# Substitutions in a minibinder against *Oleidesulfovibrio alaskensis* nucleoside diphosphate kinase

The target is nucleoside diphosphate kinase from *Oleidesulfovibrio alaskensis*.

Target sequence: MAERTFAIIKPDATRRNLEGPILSVIQQNGLRVVAMKKMRLTREQAEGFYHVHKERPFFASLTDFMTSGPIVAMVLEGDNAVARWRELMGATNPENAAEGTIRRQFAEGLEANSVHGSDAAETAAFEMGYFFNAMEITG

Starting binder sequence: MSKEKALKVAELLFQIFVILGMDDDDEEVLRFFDLGIEVHEKLIRGEASEEDIEALKKLKEEIKDEDIREGIEDIIKKLQ

Predicted starting complex, target first:
């Protein structure tokens, strides 16, 4: 069974209508989209998702950013999907992102880096279950 | 370092917290937040010192995640 990972197109990218271009890069690079939905996080949903950071001084700024506009949540599938998606995204700072990565192509700076991906398989499982039930993941 | 420069570095550090917090909650990022938040508070109060720079350098050497390492390096450069 191929590995699955969780991905988000962040509000900075949806605000710029980059869903199509980003999905194109994803699909051209050996990852299948097996679930996808566009949504606007409520504050409560964002706070639950980021609960580990609840006591940090940046928590409100983090949840403000992720509720500032629509996101596209996705489950991606492929060989080594967790690692491959993070590689395809590029470095968090777009100035350091390798050519051909999403952040190199589209991100506007450190504070607006366009995409999210799970950092490990355990994190991917949590994040997928937070956003999708089994009926929404179609294979 | 001037008060104005310290506040600019504090702003950059805070942006790094937000961006990393959106994408990661692993042990390495949490260790970065623990030290980085202390440094941020010292920058705001005008109390940051070479000891803080050295602590950031040591943390950078322990971190495997390239994005975290680059964020730390950016802060170190601006503090020097």
């Amino acid at each position: 069974m191929a590995e699955r990972t969780f991905a988000i197109i962040k509000p900075d990218a949806t605000r710029r209508n980059l869903e199509g271009p980003i999905l194109s890069v994803i699909q051209q690079n050996g990852l299948r989209v097996v679930a996808m939905k566009k949504m606007r996080l409520t504050r409560e949903q964002a706070e639950g998702f980021y609960h580990v950071h609840k006591e940090r001084p940046f928590f409100a700024s983090l949840t403000d950013f992720m509720t500032s506009g629509p996101i596209v949540a996705m489950v991606l599938e492929g060989d080594n999907a967790v690692a491959r998606w993070r590689e395809l995204m590029g470095a968090t700072n777009p100035e350091n992102a390798a050519e051909g990565t999403i952040r190199r192509q589209f991100a506007e700076g450190l504070e607006a880096n366009s995409v999210h991906g799970s950092d490990a398989a355990e994190t991917a499982a949590f994040e997928m279950g937070y956003f999708f039930n089994a009926m929404e993941i179609t294979g | 370092m001037s008060k104005e420069k310290a506040l600019k570095v504090a702003e950059l550090l805070f942006q790094i917290f937000v961006i990393l917090g959106m994408d990661d909650d692993d042990e390495e990022v949490l260790r970065f937040f623990d030290l980085g938040i202390e440094v941020h508070e010292k920058l705001i109060r005008g109390e940051a010192s070479e000891e803080d720079i050295e602590a950031l350098k040591k943390l950078k050497e322990e971190i495997k995640d390239e994005d975290i390492r680059e964020g730390i390096e950016d802060i170190i450069k601006k503090l020097q």

Every structure and binding outcome described here is a computational prediction, not a measurement.

## 1. F14D and G21E

The starting design is the first template, and substituting F14D and G21E into its helix 1 makes predicted affinity fall sharply. In the template, binder F14 rests against target P57 and F58, and the G21 backbone hydrogen-bonds to target H53. The variant has no reliable bound model. Losing an aromatic contact or adding a side chain at position 21 could each be responsible, and neither substitution is kept.

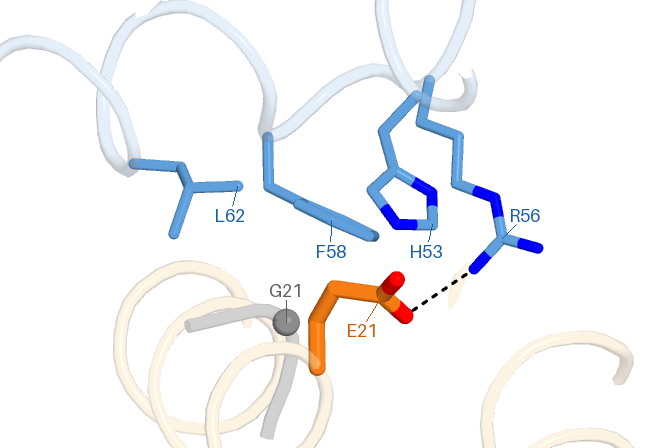
G21E near target H53, R56, F58 and L62, with the old side chain in gray, the new one in orange and target residues in blue. The close-ups each come from a single predicted structure, whose polar contacts are dashed; only those that persist from model to model count as bonds in the text.

## 2. F17D and V18L

With F17D and V18L, also in helix 1, computed binding goes down steeply. Binder F17 originally contacts target F58, while V18 lies against target S61 and L62. The variant cannot be placed with confidence. A carboxylate probably suits this largely nonpolar patch poorly, although the larger leucine may contribute. The template stays.

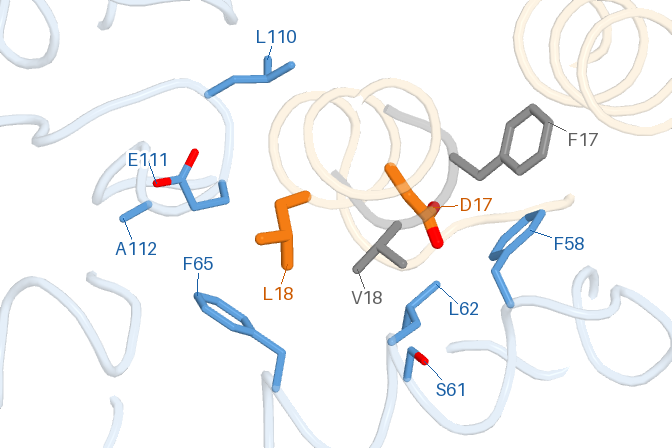
V18L and F17D, overlaid on the template's pose, near target F58, S61, L62 and F65.

## 3. D24Y

D24Y, in the loop after helix 1, greatly improves predicted binding. Binder D24 forms a salt bridge with target R86 but also sits near the negative charge of target D119. Tyrosine both hydrogen-bonds to R86 and packs against it, and the backbone bond to target H53 persists. The gain plausibly comes from removing repulsion while still engaging the arginine. Elsewhere, binder D74 gains a hydrogen bond to target N93, and binder F33 loses contact with target R56. This variant becomes the template.

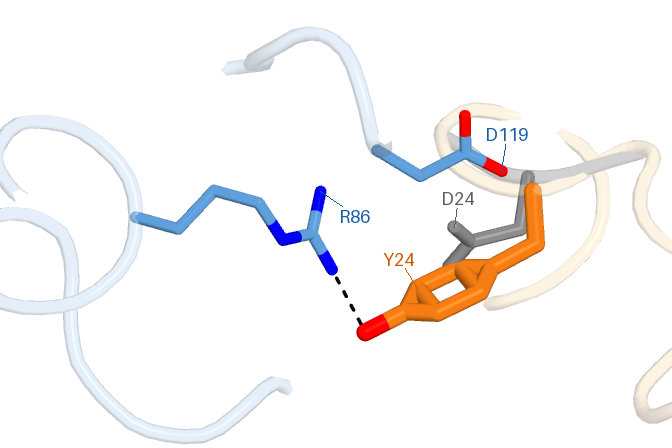
D24Y with target R86 and D119.

## 4. G21Y and D26R

Combining G21Y in helix 1 with D26R in the loop is expected to reduce affinity severely. In the template, G21 bonds through its backbone to target H53, and D26 lies near the like-charged target D119. No dependable pose emerges for the variant. Arginine should relieve that repulsion, so the bulky tyrosine is the likelier cause, though the pair does not separate them. Both are discarded.

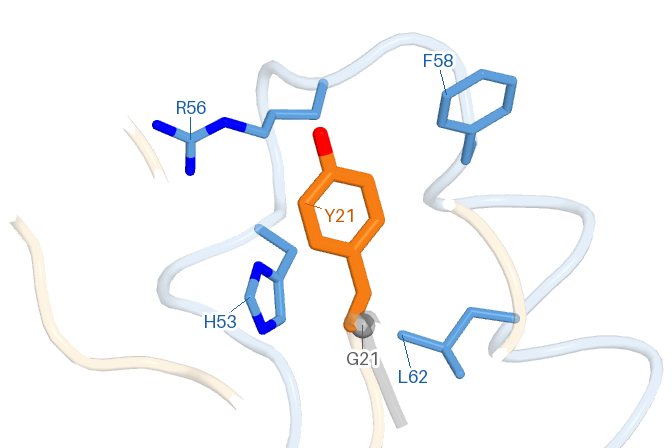
G21Y with target H53, R56, F58 and L62.

## 5. D34Q

When D34Q is made in helix 2, predicted affinity falls. Binder D34 forms a salt bridge with target R56, whereas the neutral glutamine only grazes that arginine. The charge pair appears to matter, and the template keeps D34.

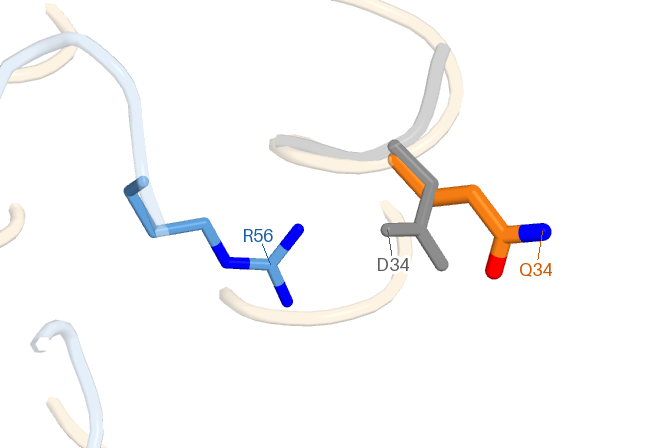
D34Q beside target R56.

## 6. G21T

G21T alone sends computed binding far down. The template's glycine lies close enough to target H53 for a backbone hydrogen bond, but the threonine variant yields no trustworthy complex. Together with the glutamate and tyrosine variants, this suggests that position 21 has little room for a side chain. Glycine is retained.

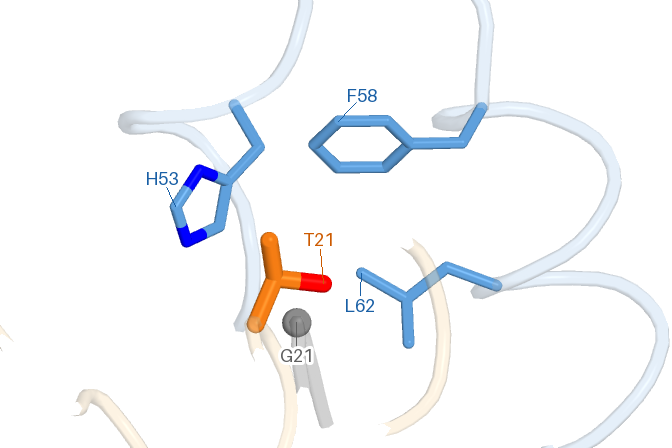
G21T with target H53, F58 and L62.

## 7. I16Y

With I16Y in helix 1, predicted affinity rises. Binder I16 makes only marginal contact with target L110 in the template. Tyrosine packs against L110 and adds a hydrogen bond to target N93, so its longer reach and polar tip seem to suit this mixed surface. The template now carries I16Y and D24Y.

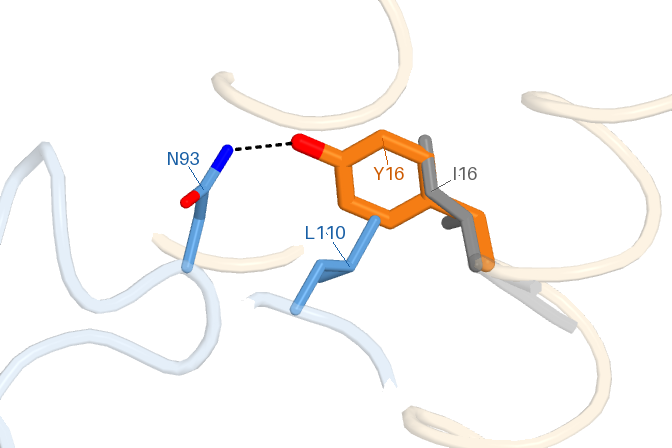
I16Y with target N93 and L110.

## 8. D26Y and L30Q

D26Y in the loop and L30Q in helix 2 leave predicted binding essentially unchanged. Binder Y26 packs against target D119, replacing a like-charge approach. Q30 exchanges the leucine's contact with target V52 for hydrogen bonds to target H53 and R56. Binder D23 and F33 also gain contacts, with target R86 and R56 respectively. These additions do not explain the flat result, and the variant is not adopted.

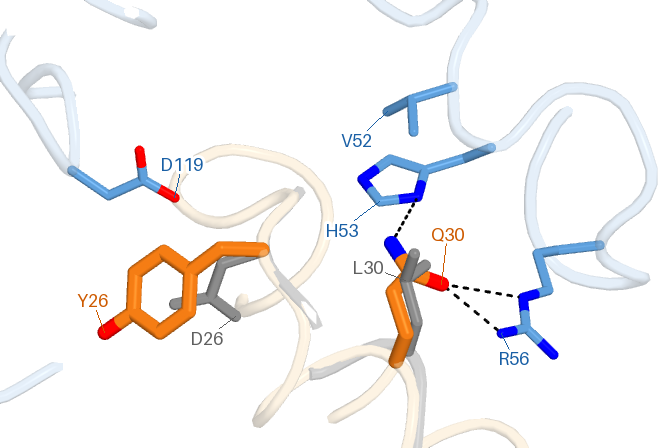
L30Q and D26Y with target V52, H53, R56 and D119.

## 9. L12P and V18G

Introducing L12P and V18G into helix 1 strongly reduces predicted binding. Binder L12 only brushes target L110, and proline makes no stable contact. G18 gives up the valine's packing against target S61 and L62, leaving faint contacts with F58 and L62. Proline and glycine both tend to destabilize helices, so a weakened helix may compound the lost packing. Neither is kept.

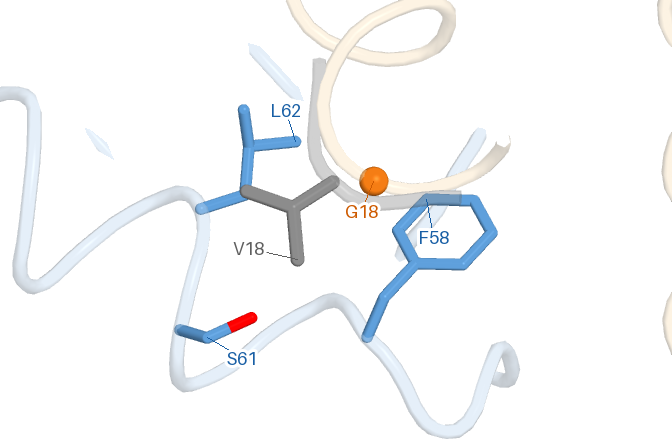
V18G with target F58, S61 and L62.

## 10. I37Y and D67E

For I37Y in helix 2 with D67E in helix 4, computed binding goes down. Binder Y37 contacts target P57, as isoleucine does. E67 preserves the hydrogen bonds to target T92 and the contact with target A91, but no longer packs against T92. Binder F14 also loses target S61. The shorter aspartate may fit more closely, although either substitution could carry the cost. The template stands.

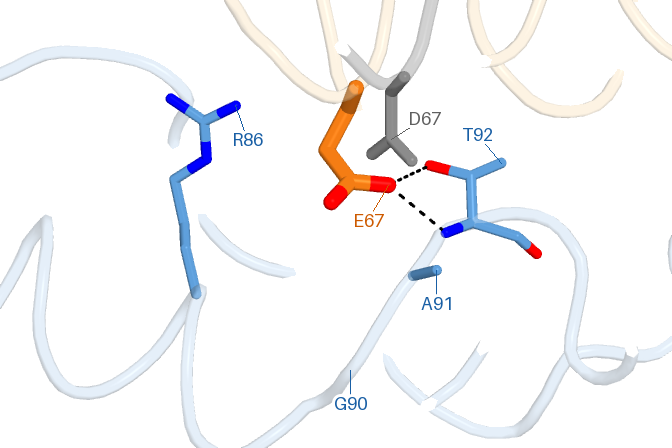
D67E with target R86, G90, A91 and T92.

## 11. L12K and D74L

L12K in helix 1 and D74L in helix 4 are expected to have little effect on affinity. Binder K12, like leucine, scarcely reaches target L110. L74 loses the aspartate's hydrogen bond to target N93, while binder D23 gains a backbone bond to target R86. Unless opposing effects cancel, neither substituted position appears critical. The pair is not carried forward.

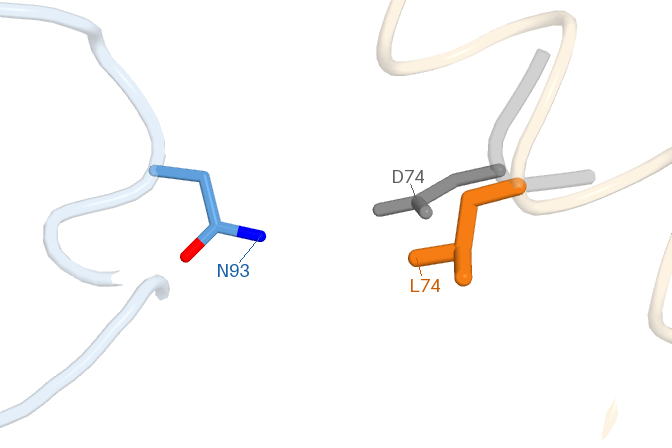
D74L beside target N93.

## 12. F33I

F33I in helix 2 lowers predicted affinity. Binder F33 touches target H53 and F58, while isoleucine reaches only F58. Hydrogen bonds from binder M22 to target Y50 and from binder E70 to target N96 also disappear, although binder Q15 gains contact with target L110. The smaller, branched side chain probably fills this site less well, and F33 stays.

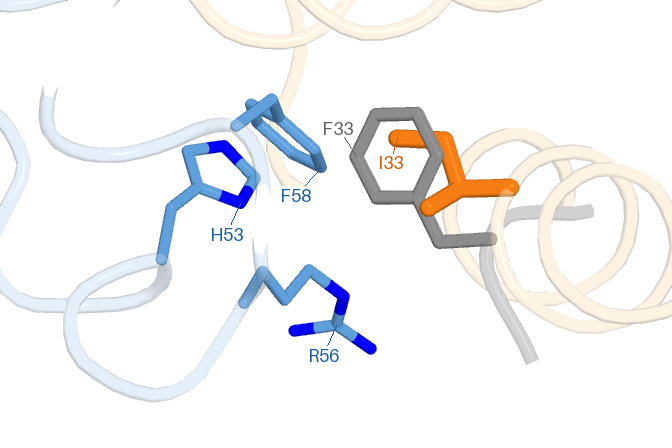
F33I with target H53, R56 and F58.

## 13. D25L

After the loop substitution D25L, computed binding is about the same. Binder D25 contacts target V52 and lies near the like-charged D119. Leucine removes that repulsion, packs against target Y50, V52, F126 and E127, and bonds to D119 through its backbone. Binder D67 also gains a salt bridge to target R86. Losses elsewhere may offset this, as binder M22 stops packing against target Y50 and binder E70 loses its hydrogen bond to target N96. The template is unchanged.

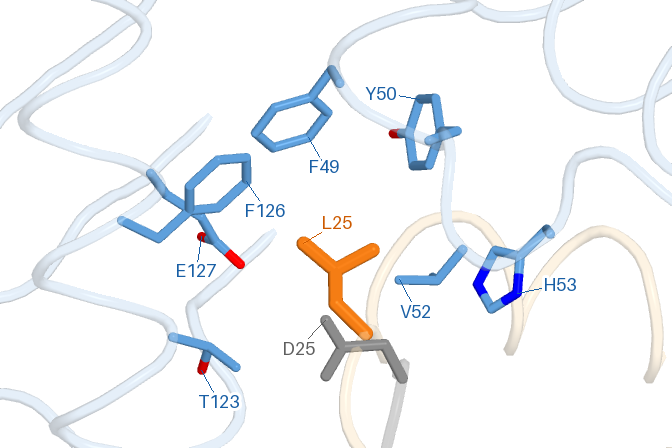
D25L with target Y50, V52, F126 and E127.

## 14. V18I

Predicted binding holds roughly steady with V18I in helix 1. Isoleucine lies against target S61 and L62 just as valine does, while binder F14 loses its contact with S61. The site seems to tolerate the extra carbon without benefiting from it, so valine remains.

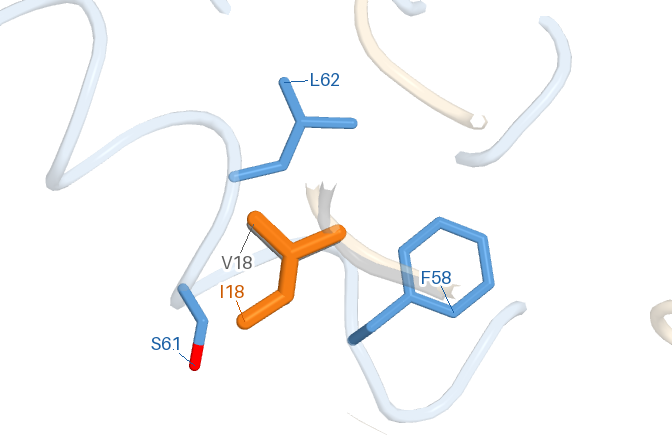
V18I with target F58, S61 and L62.

## 15. D23H

D23H, at the end of helix 1, is expected to reduce affinity. Binder D23 forms salt bridges with target K10 and R103 and a hydrogen bond with target H116. Histidine hydrogen-bonds to R103 and H116, but the salt bridges are gone. This basic pocket apparently prefers a negative charge, and the template keeps D23.

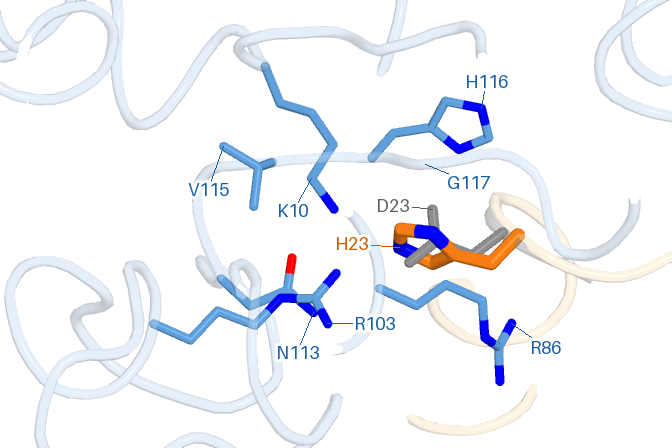
D23H with target K10, R86, R103 and H116.

## 16. Y16L and D23L

When Y16L and D23L are combined in helix 1, predicted affinity falls steeply. Binder L16 holds neither of the tyrosine's contacts with target N93 and L110. L23 packs against target T92 and H116 but cannot replace the salt bridges to K10 and R103. Contacts also shift nearby, with binder L20 losing target T92. Both substitutions plausibly contribute, given the earlier single changes at these positions, and both are rejected.

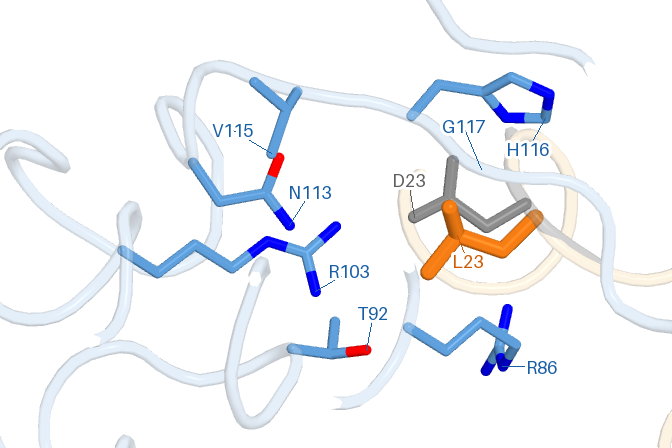
D23L with target R86, T92, R103 and H116.

## 17. F33Y and E70Y

Pairing F33Y in helix 2 with E70Y in helix 4 greatly reduces predicted binding. Binder Y33 keeps target F58 but contacts R56 in place of H53. Y70 still rests against target N96, without the glutamate's hydrogen bond. These modest changes do not readily explain so large a drop, and neither substitution is tested alone. The template is retained.

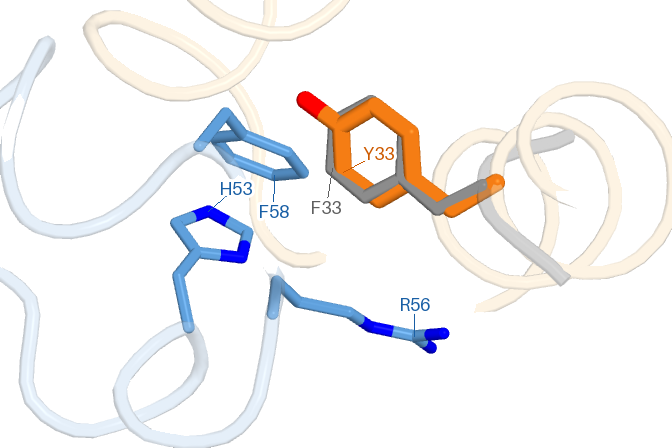
F33Y with target H53, R56 and F58.

## 18. D25K and L30F

With D25K in the loop and L30F in helix 2, computed binding goes up. Binder K25 keeps contact with target V52 and removes the repulsion with target D119, to which its backbone now bonds. It also forms a salt bridge with target E127 and a hydrogen bond to the backbone of target F49. Binder F30 packs against V52, as leucine does. Elsewhere, binder D23 gains a backbone bond to target R86, and binder F33 trades target H53 for R56.

Because D25L removes the same negative charge without benefit, the new salt bridge is a plausible explanation, but a contribution from F30 cannot be excluded. Both substitutions are kept.

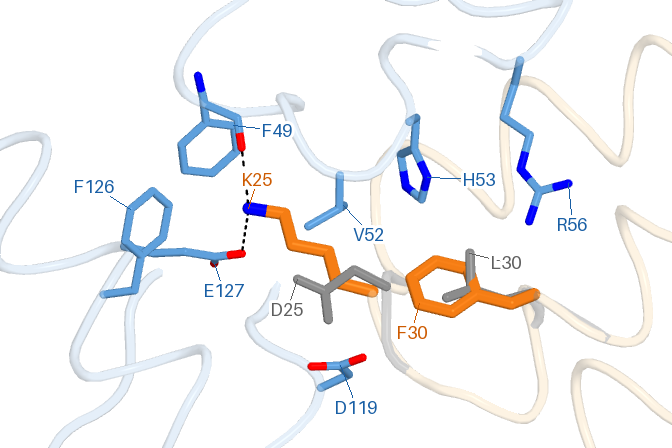
D25K and L30F with target F49, V52, D119 and E127.

## Final design and target preferences

The best design carries I16Y, D24Y, D25K and L30F. Its predicted binding is far better than that of the starting design, and its interface is modelled with confidence.

Final binder sequence: MSKEKALKVAELLFQYFVILGMDYKDEEVFRFFDLGIEVHEKLIRGEASEEDIEALKKLKEEIKDEDIREGIEDIIKKLQ

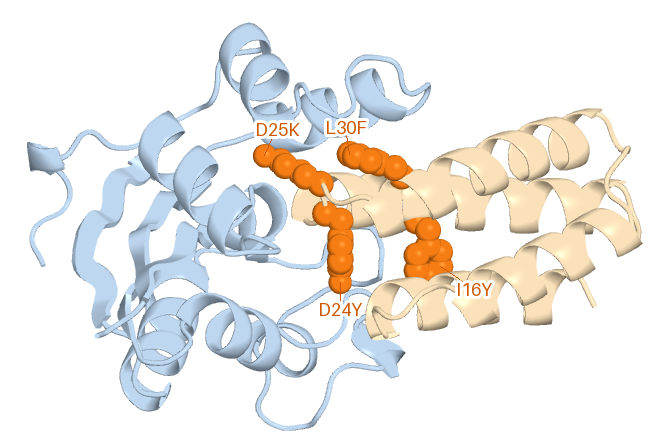
The final complex, with the target in pale blue, the binder in pale orange and side chains that differ from the start as orange spheres.

The predictions favor an interface built on helix 1 and the following loop. Nonpolar binder residues F14, F17, V18 and M22 cover the target surface around F58, L62 and F65, while I19 and L20 meet target T92. Position 18 accepts valine or isoleucine, and position 21 is best left as glycine. Tyrosines at binder positions 16 and 24 combine packing with hydrogen bonds, the first at target L110 and N93 and the second at target R86.

Charge matching is favored too, with binder D23 facing target K10 and R103, and binder D34 facing target R56. Binder K25, tested only alongside F30, pairs with target E127. Supporting contacts come from binder F33 against target F58, and from binder D67 and E70 at target T92 and N96.

The predictions argue against adding a side chain at binder position 21, neutralizing D23 or D34, replacing F33, or putting acidic residues or helix breakers on the nonpolar face of helix 1. Extra contacts alone, as with D25L or the D26Y and L30Q pair, do not ensure higher predicted affinity.